A histidine on a surface loop marks the site considered here, between a glycine-rich loop and a short helix lined with alanines. The target is a bacterial protein of the NifB/NifX family of molybdenum-iron cluster-binding proteins, and the binder is a 92-residue helical miniprotein. Every structure and outcome described here is computed, and none is measured.

The target sequence is: MTIASTFDKETGDVFQHFGRTETFRIYTVEDGKITDKHDVSAAETGGHAALAPFLKEHGVSALIAGGIGGGARAALSSYGIALYPGVSGNADKAAEALANGTLIYDENATCHHHDGEHSCHHHGEGDGCHHSC

The starting binder is: SNMTQAERDLEALEYLYDGWWDYGLTADEFYRRMKRRVKIDDPRFKRLLERMYELMRELESGRAREPIAKFEELERLYEQMREILEEEIRRQ

The two are predicted to dock like this:
Amino acid sequence: MTIASTFDKETGDVFQHFGRTETFRIYTVEDGKITDKHDVSAAETGGHAALAPFLKEHGVSALIAGGIGGGARAALSSYGIALYPGVSGNADKAAEALANGTLIYDENATCHHHDGEHSCHHHGEGDGCHHSC
Amino acid sequence: SNMTQAERDLEALEYLYDGWWDYGLTADEFYRRMKRRVKIDDPRFKRLLERMYELMRELESGRAREPIAKFEELERLYEQMREILEEEIRRQ
């Protein structure tokens, strides 16, 4: 089984901004254990809609991610990629937990700590908005 | 604050498109905010925006026919809208 995480190269953590992900870490899982890992660059894809087919071309069947919106969810679903959202912290540990069936994730996760432009479901410009997706 | 209107329009487009992808902005909210914030008066841009809104609504429903092709179309619309605004920036 091949799983991936969005990956922050500076911290080793799950990267929280799916559509802007430039690196995925790809894991091979055998008998509930990680047997291989390597990084792939998505920087040349342009992001957004290109990311789901990119993952599919790398044989990915499941993705670990942080915050993710309706567009990305729909795109991943259309390519048959199972999504494990709402994950933060070390990506390798998250991948190990997914491989052995212990990963804590939030099926309803969206981004947190937005600027005012994206943060609100108030019907306005978002100035002075709540910090929510 | 020293930005031209066309530069603000481009920034708004990029920001709101990311909102639909990553931050839980619905297609309806995307459309309403685009209509409010983006000021360009170009019939090409307006037609592209209407089509983008239709695609986003259909795709986010999870029941789109041919969703992969529609995601590809959506990205082409986005790039065309960006190019129109970049042309406008070059004129200003």

That histidine is the target's His48. At the start, the binder's first helix meets it and the loops around Gly19 and Gly69, while the binder's fourth helix rests on the target helix running through Ala74, Ala75, Ser78 and Tyr79. Each round alters the best design so far and is compared with it. Changes always name binder residues.

Can I order Phe71Trp without worrying about losing binding? The binder's Phe71, on the fourth helix, lies against the target's Ala49, Ala74 and Ala75. Yes, as far as the prediction goes: binding should improve, and the change is kept. Tryptophan gives up Ala49 but covers the target's Gly71, Ala74, Ala75 and Ser78, and hydrogen bonds to Ser78 as the binder shifts. Small target side chains probably leave room for the broader ring, which also brings a donor that phenylalanine lacks.

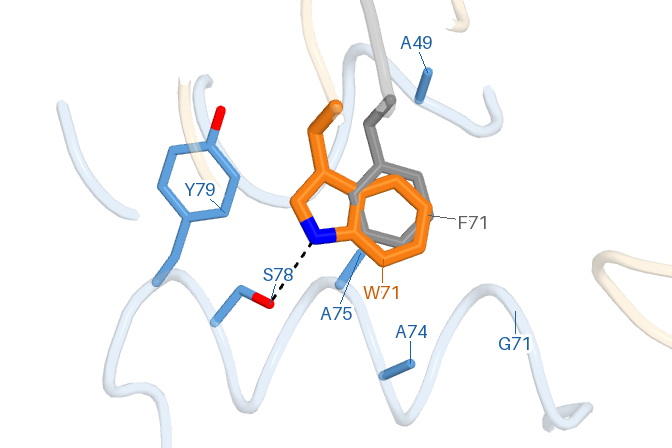
Phe71Trp near the target's Ala74, Ala75 and Ser78, with the old side chain gray, the new one orange and target residues blue. These views use one predicted model apiece and draw its polar contacts as dashes; some don't hold up in repeat predictions, and the text doesn't count them.

If Glu11Asp were made, would you call the result a stronger or weaker binder? The binder's Glu11, on the first helix, has no lasting contact with the target. Neither; predicted binding is comparable to before, and Glu11 stays. The pose moves, but aspartate also finds no partner, so shortening this acid seems to matter little.

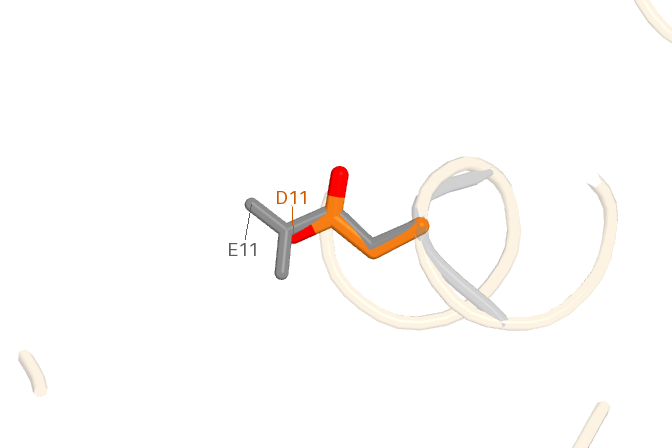
Glu11Asp, with the old binder laid onto the new pose and no target residue near enough to draw.

Does Trp20Arg + Gly24Thr help or hurt? The binder's Trp20 rests on the target's Gly71 and shares a backbone hydrogen bond with it, while the binder's loop residue Gly24 grazes the target's Gly69 and Gly70. It hurts predicted binding badly, and the pair is dropped. The model can no longer place the binder reliably. Arginine may cover a glycine less well than a flat ring does, or threonine may crowd a tight turn, but the two effects cannot be separated.

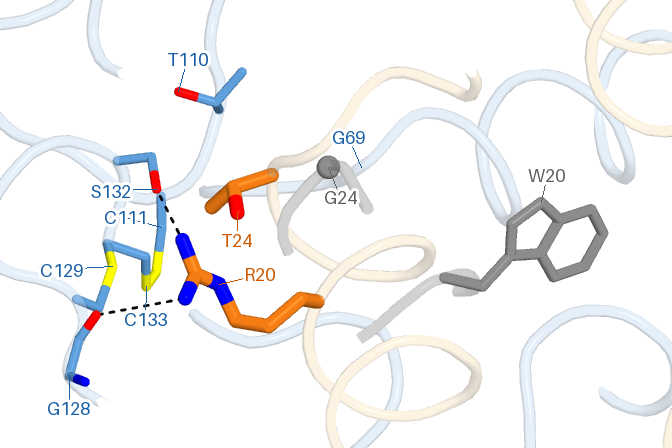
Trp20Arg + Gly24Thr, with target residues including Gly69, Cys111 and Cys129.

In the computational model, does Asp22Phe tighten or loosen the complex with the target? The binder's Asp22, at the end of the first helix, hydrogen bonds to the target's His48 and to the backbone at Gly19 and Gly69. It tightens the modelled complex and joins the best design so far. Those bonds give way to a ring nestled among the target's Phe18, Gly19, His48 and Ala72, and the binder's Tyr17 regains a contact with His48 lost in the first round. This pocket apparently gains more from being filled with nonpolar surface than from bonding to an acid, which is costly to strip of water.

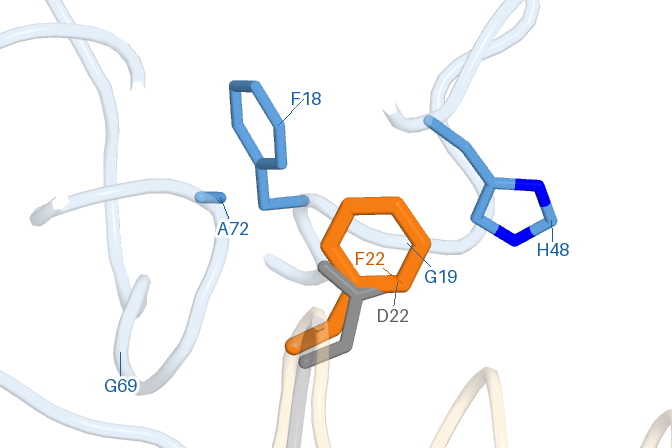
Asp22Phe among the target's Phe18, Gly19, His48, Gly69 and Ala72.

Would Ile40Leu be considered an affinity-maturing change? The binder's Ile40 sits in a loop with no regular target partner. No, predicted affinity stays flat, and Ile40 remains. Leucine makes no regular contact either, so swapping these similar side chains probably leaves the interface undisturbed.

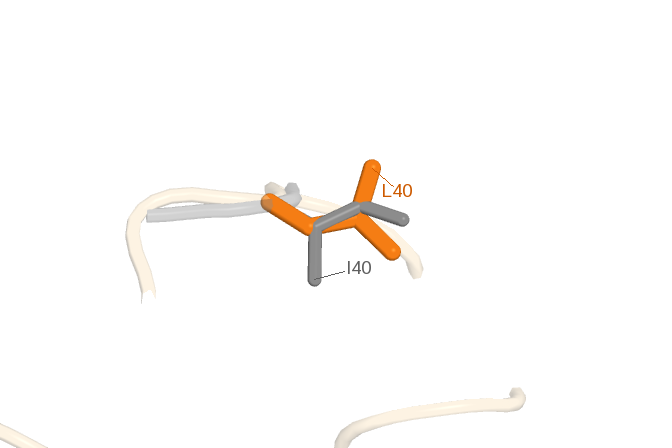
Ile40Leu, with the old binder superimposed on the new pose and no target residue in range.

How does Phe22Asn + Trp71Phe alter the way the binder recognises the target? The binder's Phe22 fills the pocket by the target's Phe18 and His48, and its Trp71 spans the target helix from Gly71 to Ser78. Predicted recognition worsens sharply, so neither change is kept. Asparagine engages only the target's Gly19, and phenylalanine reaches just Ala74 and Ala75, with no bond to Ser78. Both positions have benefited from a larger aromatic side chain, so both losses plausibly contribute, in unknown shares.

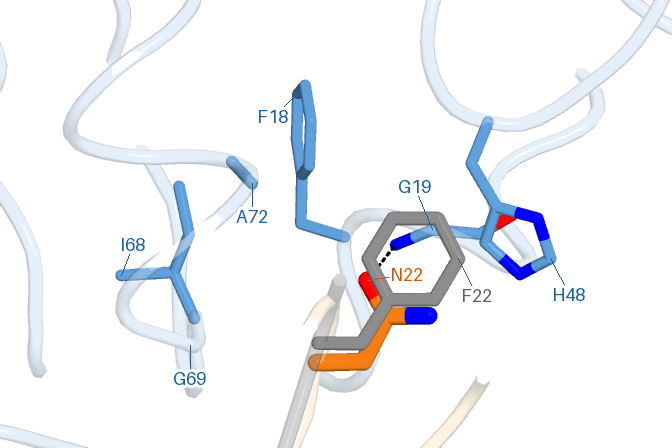
Phe22Asn beside the target's Phe18, Gly19, His48 and Ala72.

Can I order Asp18Gly + Ile68Val without worrying about losing binding? On the binder, Asp18 hydrogen bonds to the target's His48, and Ile68 leans on the target's Ser78 and Tyr79. No, predicted binding drops steeply, and the pair is discarded. Glycine loses the bond to His48, and the shorter valine reaches only Tyr79. Glycine also tends to destabilise helices, so lost contacts and a looser first helix are both possible causes.

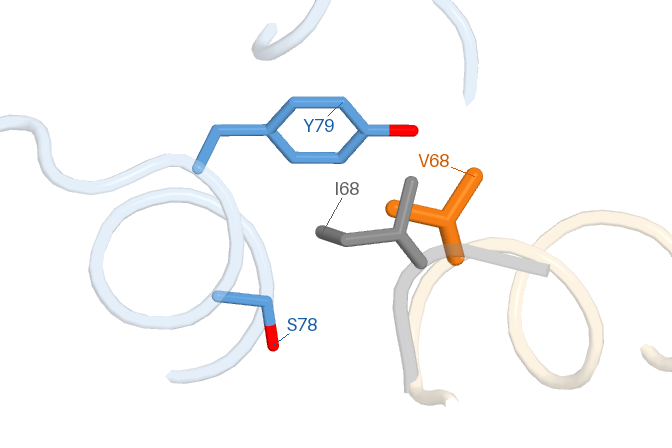
Ile68Val next to the target's Ser78 and Tyr79.

If Asp18Asn + Trp21Phe were made, would you call the result a stronger or weaker binder? Alongside Asp18 and its bond to the target's His48, the binder's Trp21 touches the target's His48, Ala49, Gly71, Ala72 and Ala75, with backbone bonds to Gly71 and Ala72. Weaker, by prediction, so both original residues stay. Asparagine keeps the His48 bond and phenylalanine keeps the same neighbours, but the backbone bond to Gly71 disappears. A smaller ring may seat the helix less snugly, though the missing charge at binder position 18 could also matter.

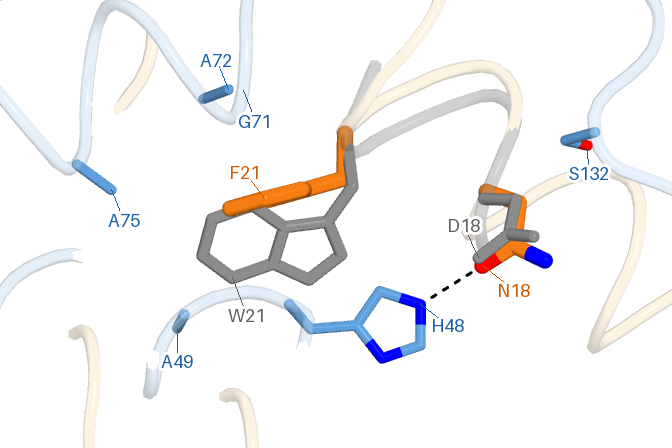
Asp18Asn + Trp21Phe near the target's His48, Ala49, Gly71, Ala72 and Ala75.

Does Phe22Trp + Tyr23Gln help or hurt? The binder's Phe22 occupies the pocket at the target's Phe18, and its loop neighbour Tyr23 lies along the target's Cys111, His112 and His113. Neither; predicted binding is about level, and the pair is not adopted. Tryptophan retains the pocket contacts, reaches the target's Leu51 and makes a backbone bond to Gly69. Glutamine meets the target's Cys133 and makes a backbone bond to Gly70, while the binder's Trp21 loses its bond to Gly71. The pocket seems to accept a larger ring, although a gain from one change could mask a loss from the other.

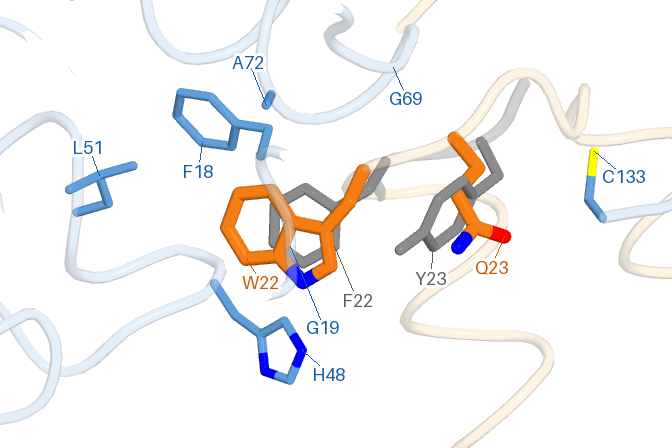
Phe22Trp + Tyr23Gln with the target's Phe18, His48, Leu51, Gly69 and Cys133.

In the computational model, does Tyr17Gln tighten or loosen the complex? The binder's Tyr17, on the first helix, sits against the target's His48. It loosens the modelled complex, and tyrosine stays. Glutamine only brushes His48, and the binder moves. A flexible amide is probably a poor substitute for whatever support tyrosine gives here.

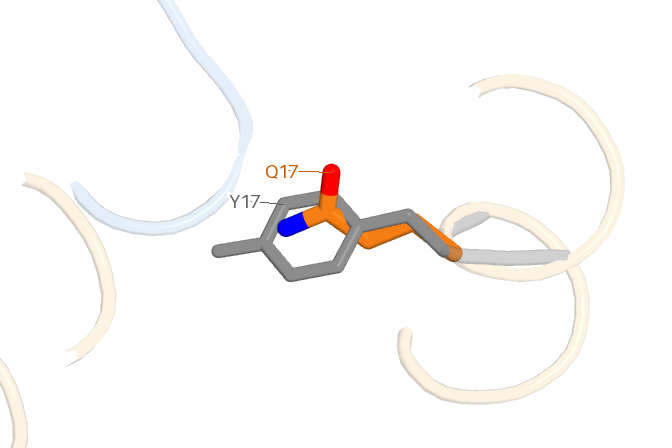
Tyr17Gln, with the old binder overlaid on the new pose and no target residue close enough to show.

Would Leu16Asn + Glu79Gln be considered an affinity-maturing change? Neither the binder's Leu16, on the first helix, nor its Glu79, on the fourth, touches the target consistently. Yes, it matures predicted affinity, and both changes enter the best design so far. The new residues also stay off the target, but the pose shifts and the binder's Arg37 forms a salt bridge with the target's Asp127. The benefit is presumably indirect, and cannot be assigned to either change alone.

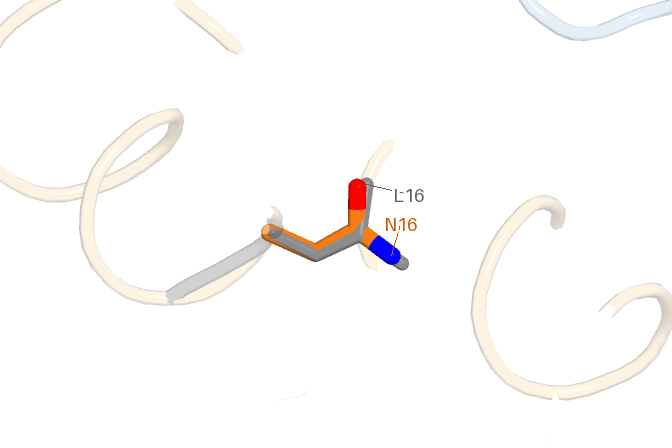
Leu16Asn, with the old binder laid over the new pose and no target residue within drawing range.

How does Tyr17Phe alter the way the binder recognises the target? The binder's Tyr17 still rests on the target's His48. Predicted recognition becomes much worse, and the change is rejected. Phenylalanine keeps that contact, yet the pose shifts, the binder's Phe22 leaves the target's Ala72, and the Arg37 salt bridge breaks. With glutamine also falling short, both ring and hydroxyl may be needed, though no contact with the target explains the hydroxyl's role.

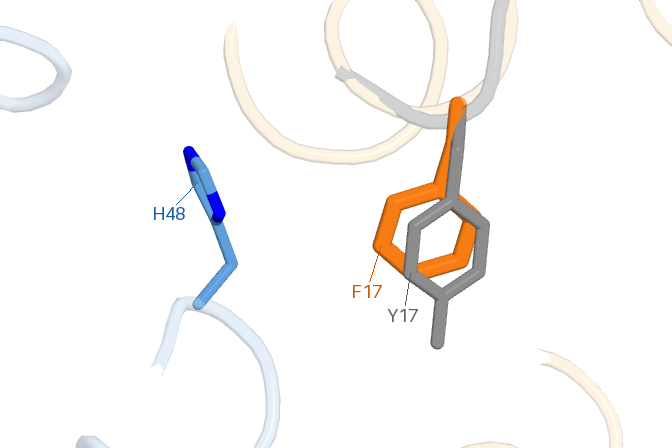
Tyr17Phe beside the target's His48.

Can I order Tyr15Glu without worrying about losing binding? The binder's Tyr15, on the first helix, just skims the target's His130. Yes, predicted binding should hold steady, though with no gain Tyr15 is retained. Glutamate finds no stable partner, and the shifted binder loses Tyr23's contact with the target's Cys111 and Arg37's bridge to the target's Asp127. That bridge is therefore probably not essential.

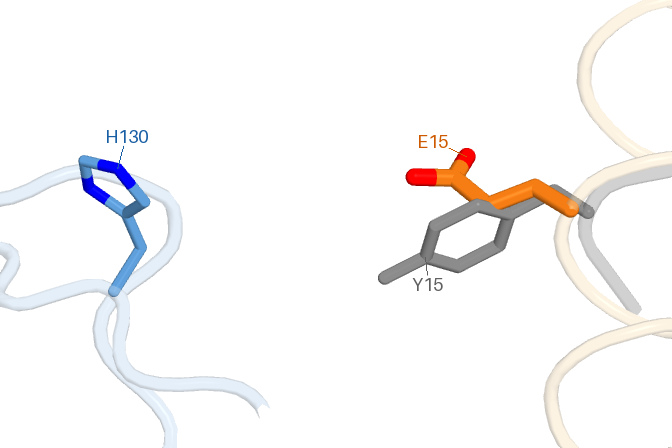
Tyr15Glu near the target's His130.

If Leu59Ile were made, would you call the result a stronger or weaker binder? The binder's Leu59, on the third helix, makes only glancing contact with the target's Ala74. Far weaker in the prediction, so leucine stays. No dependable binding arrangement emerges, which so slight a contact hardly explains. Isoleucine branches closer to the backbone and may disturb the packing of the binder's own helices.

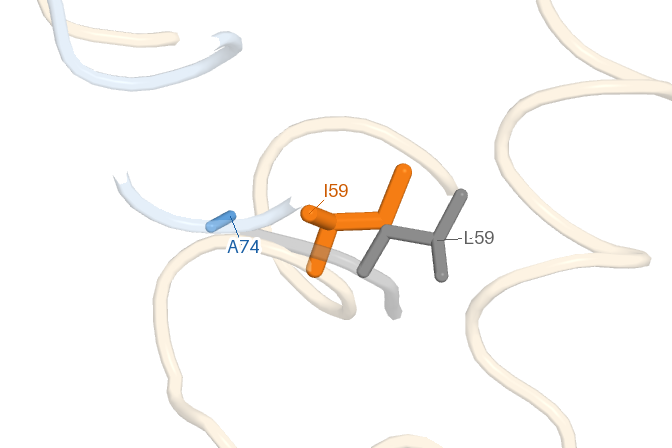
Leu59Ile near the target's Ala74.

Does Ile68Met help or hurt? The binder's Ile68, on the fourth helix, presses against the target's Ser78 and Tyr79. It hurts predicted binding and is set aside. Methionine touches the same residues, so the contacts offer no explanation. Isoleucine may simply fit better, being stiffer than methionine and longer than the valine tried earlier.

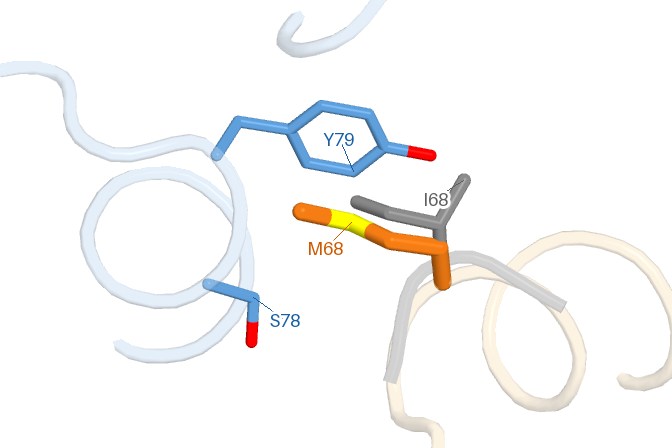
Ile68Met against the target's Ser78 and Tyr79.

In the computational model, does Phe22Gln tighten or loosen the complex? The binder's Phe22 sits among the target's Phe18, Gly19, His48 and Ala72. It loosens the modelled complex, so phenylalanine remains. Glutamine moves against the target's His17 and hydrogen bonds to the backbone at Gly19, Gly67 and Gly69. The binder shifts, and its Tyr17 comes off His48. As with aspartate and asparagine, polar bonds seem unable to replace a ring in this pocket.

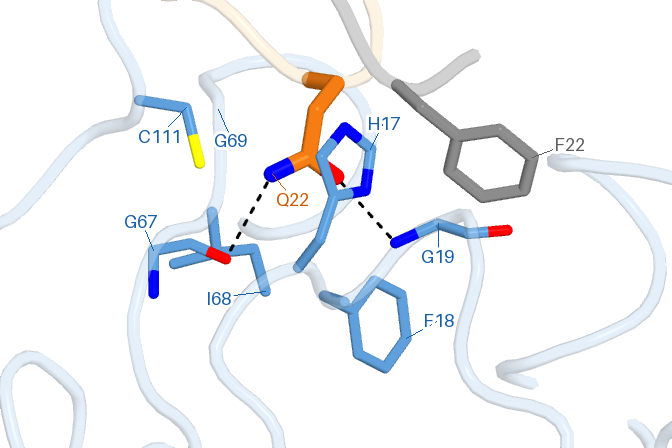
Phe22Gln among the target's His17, Phe18, Gly19, Gly67 and Gly69.

Would Trp21Gln + Tyr23Leu be considered an affinity-maturing change? The binder's Trp21 bridges the target's His48 and Ala49 to its Gly71, Ala72 and Ala75, while the binder's Tyr23 touches the target's Cys111. No, it erodes predicted affinity severely, and the pair is dropped. In the shifted pose both new residues merely graze the target, and the binder's Ile68 slips off the target's Ser78. Losing the central tryptophan is the likelier cause, since Tyr23 was replaced earlier without net harm, but neither change is tested alone.

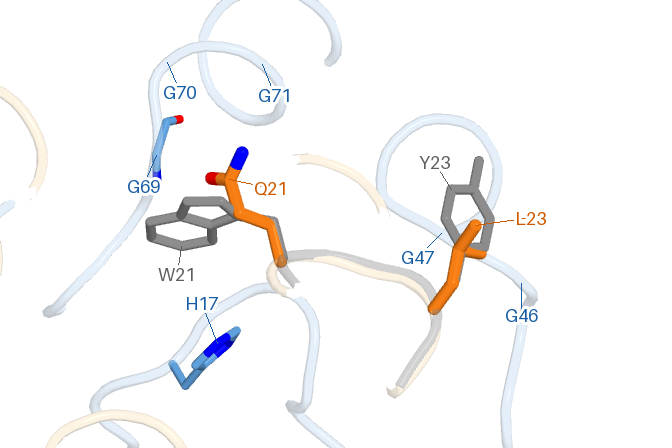
Trp21Gln + Tyr23Leu, with the old binder laid onto the new pose, near the target's His17, Gly47, Gly69 and Gly71.

The best design overall carries Leu16Asn + Asp22Phe + Phe71Trp + Glu79Gln. It is predicted to bind far better than the start, with a confidently modelled interface.

Its sequence is: SNMTQAERDLEALEYNYDGWWFYGLTADEFYRRMKRRVKIDDPRFKRLLERMYELMRELESGRAREPIAKWEELERLYQQMREILEEEIRRQ

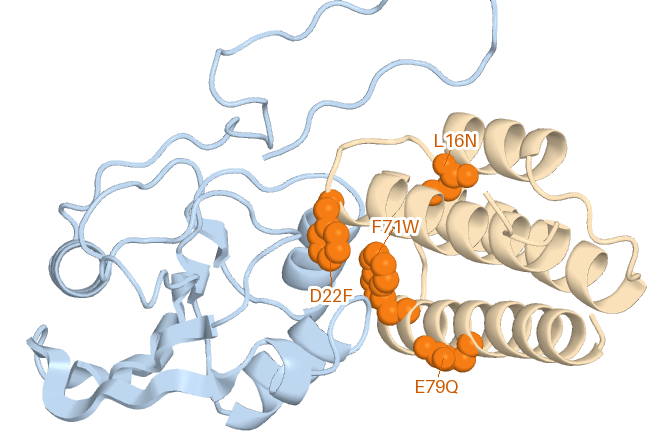
The whole final complex, with the target pale blue, the binder pale orange and side chains that differ from the start as orange spheres.

For this target, the predictions favor large aromatic side chains laid over its glycines and alanines. On the binder, that means Trp21 between the target's His48 and Ala75, phenylalanine or perhaps tryptophan at position 22 in the pocket by the target's Phe18, and Trp71 along the target helix, bonding to Ser78. They also favor the binder's Tyr17 at the target's His48 and its Ile68 at Ser78 and Tyr79. The binder's Asp18, Trp20 and Gly24 are worth keeping, though they were changed only in pairs. At the edge, the binder's Arg33, Arg36 and Arg37 meet the target's Asp127, a pairing whose value is less certain.

The predictions argue against polar side chains at binder positions 21 and 22, and against assuming that Tyr17Phe or Leu59Ile is harmless because it looks conservative. Binder positions 11, 15 and 40 tolerate the changes tried, while Asn16 and Gln79 are favored as a pair despite making no steady contact with the target.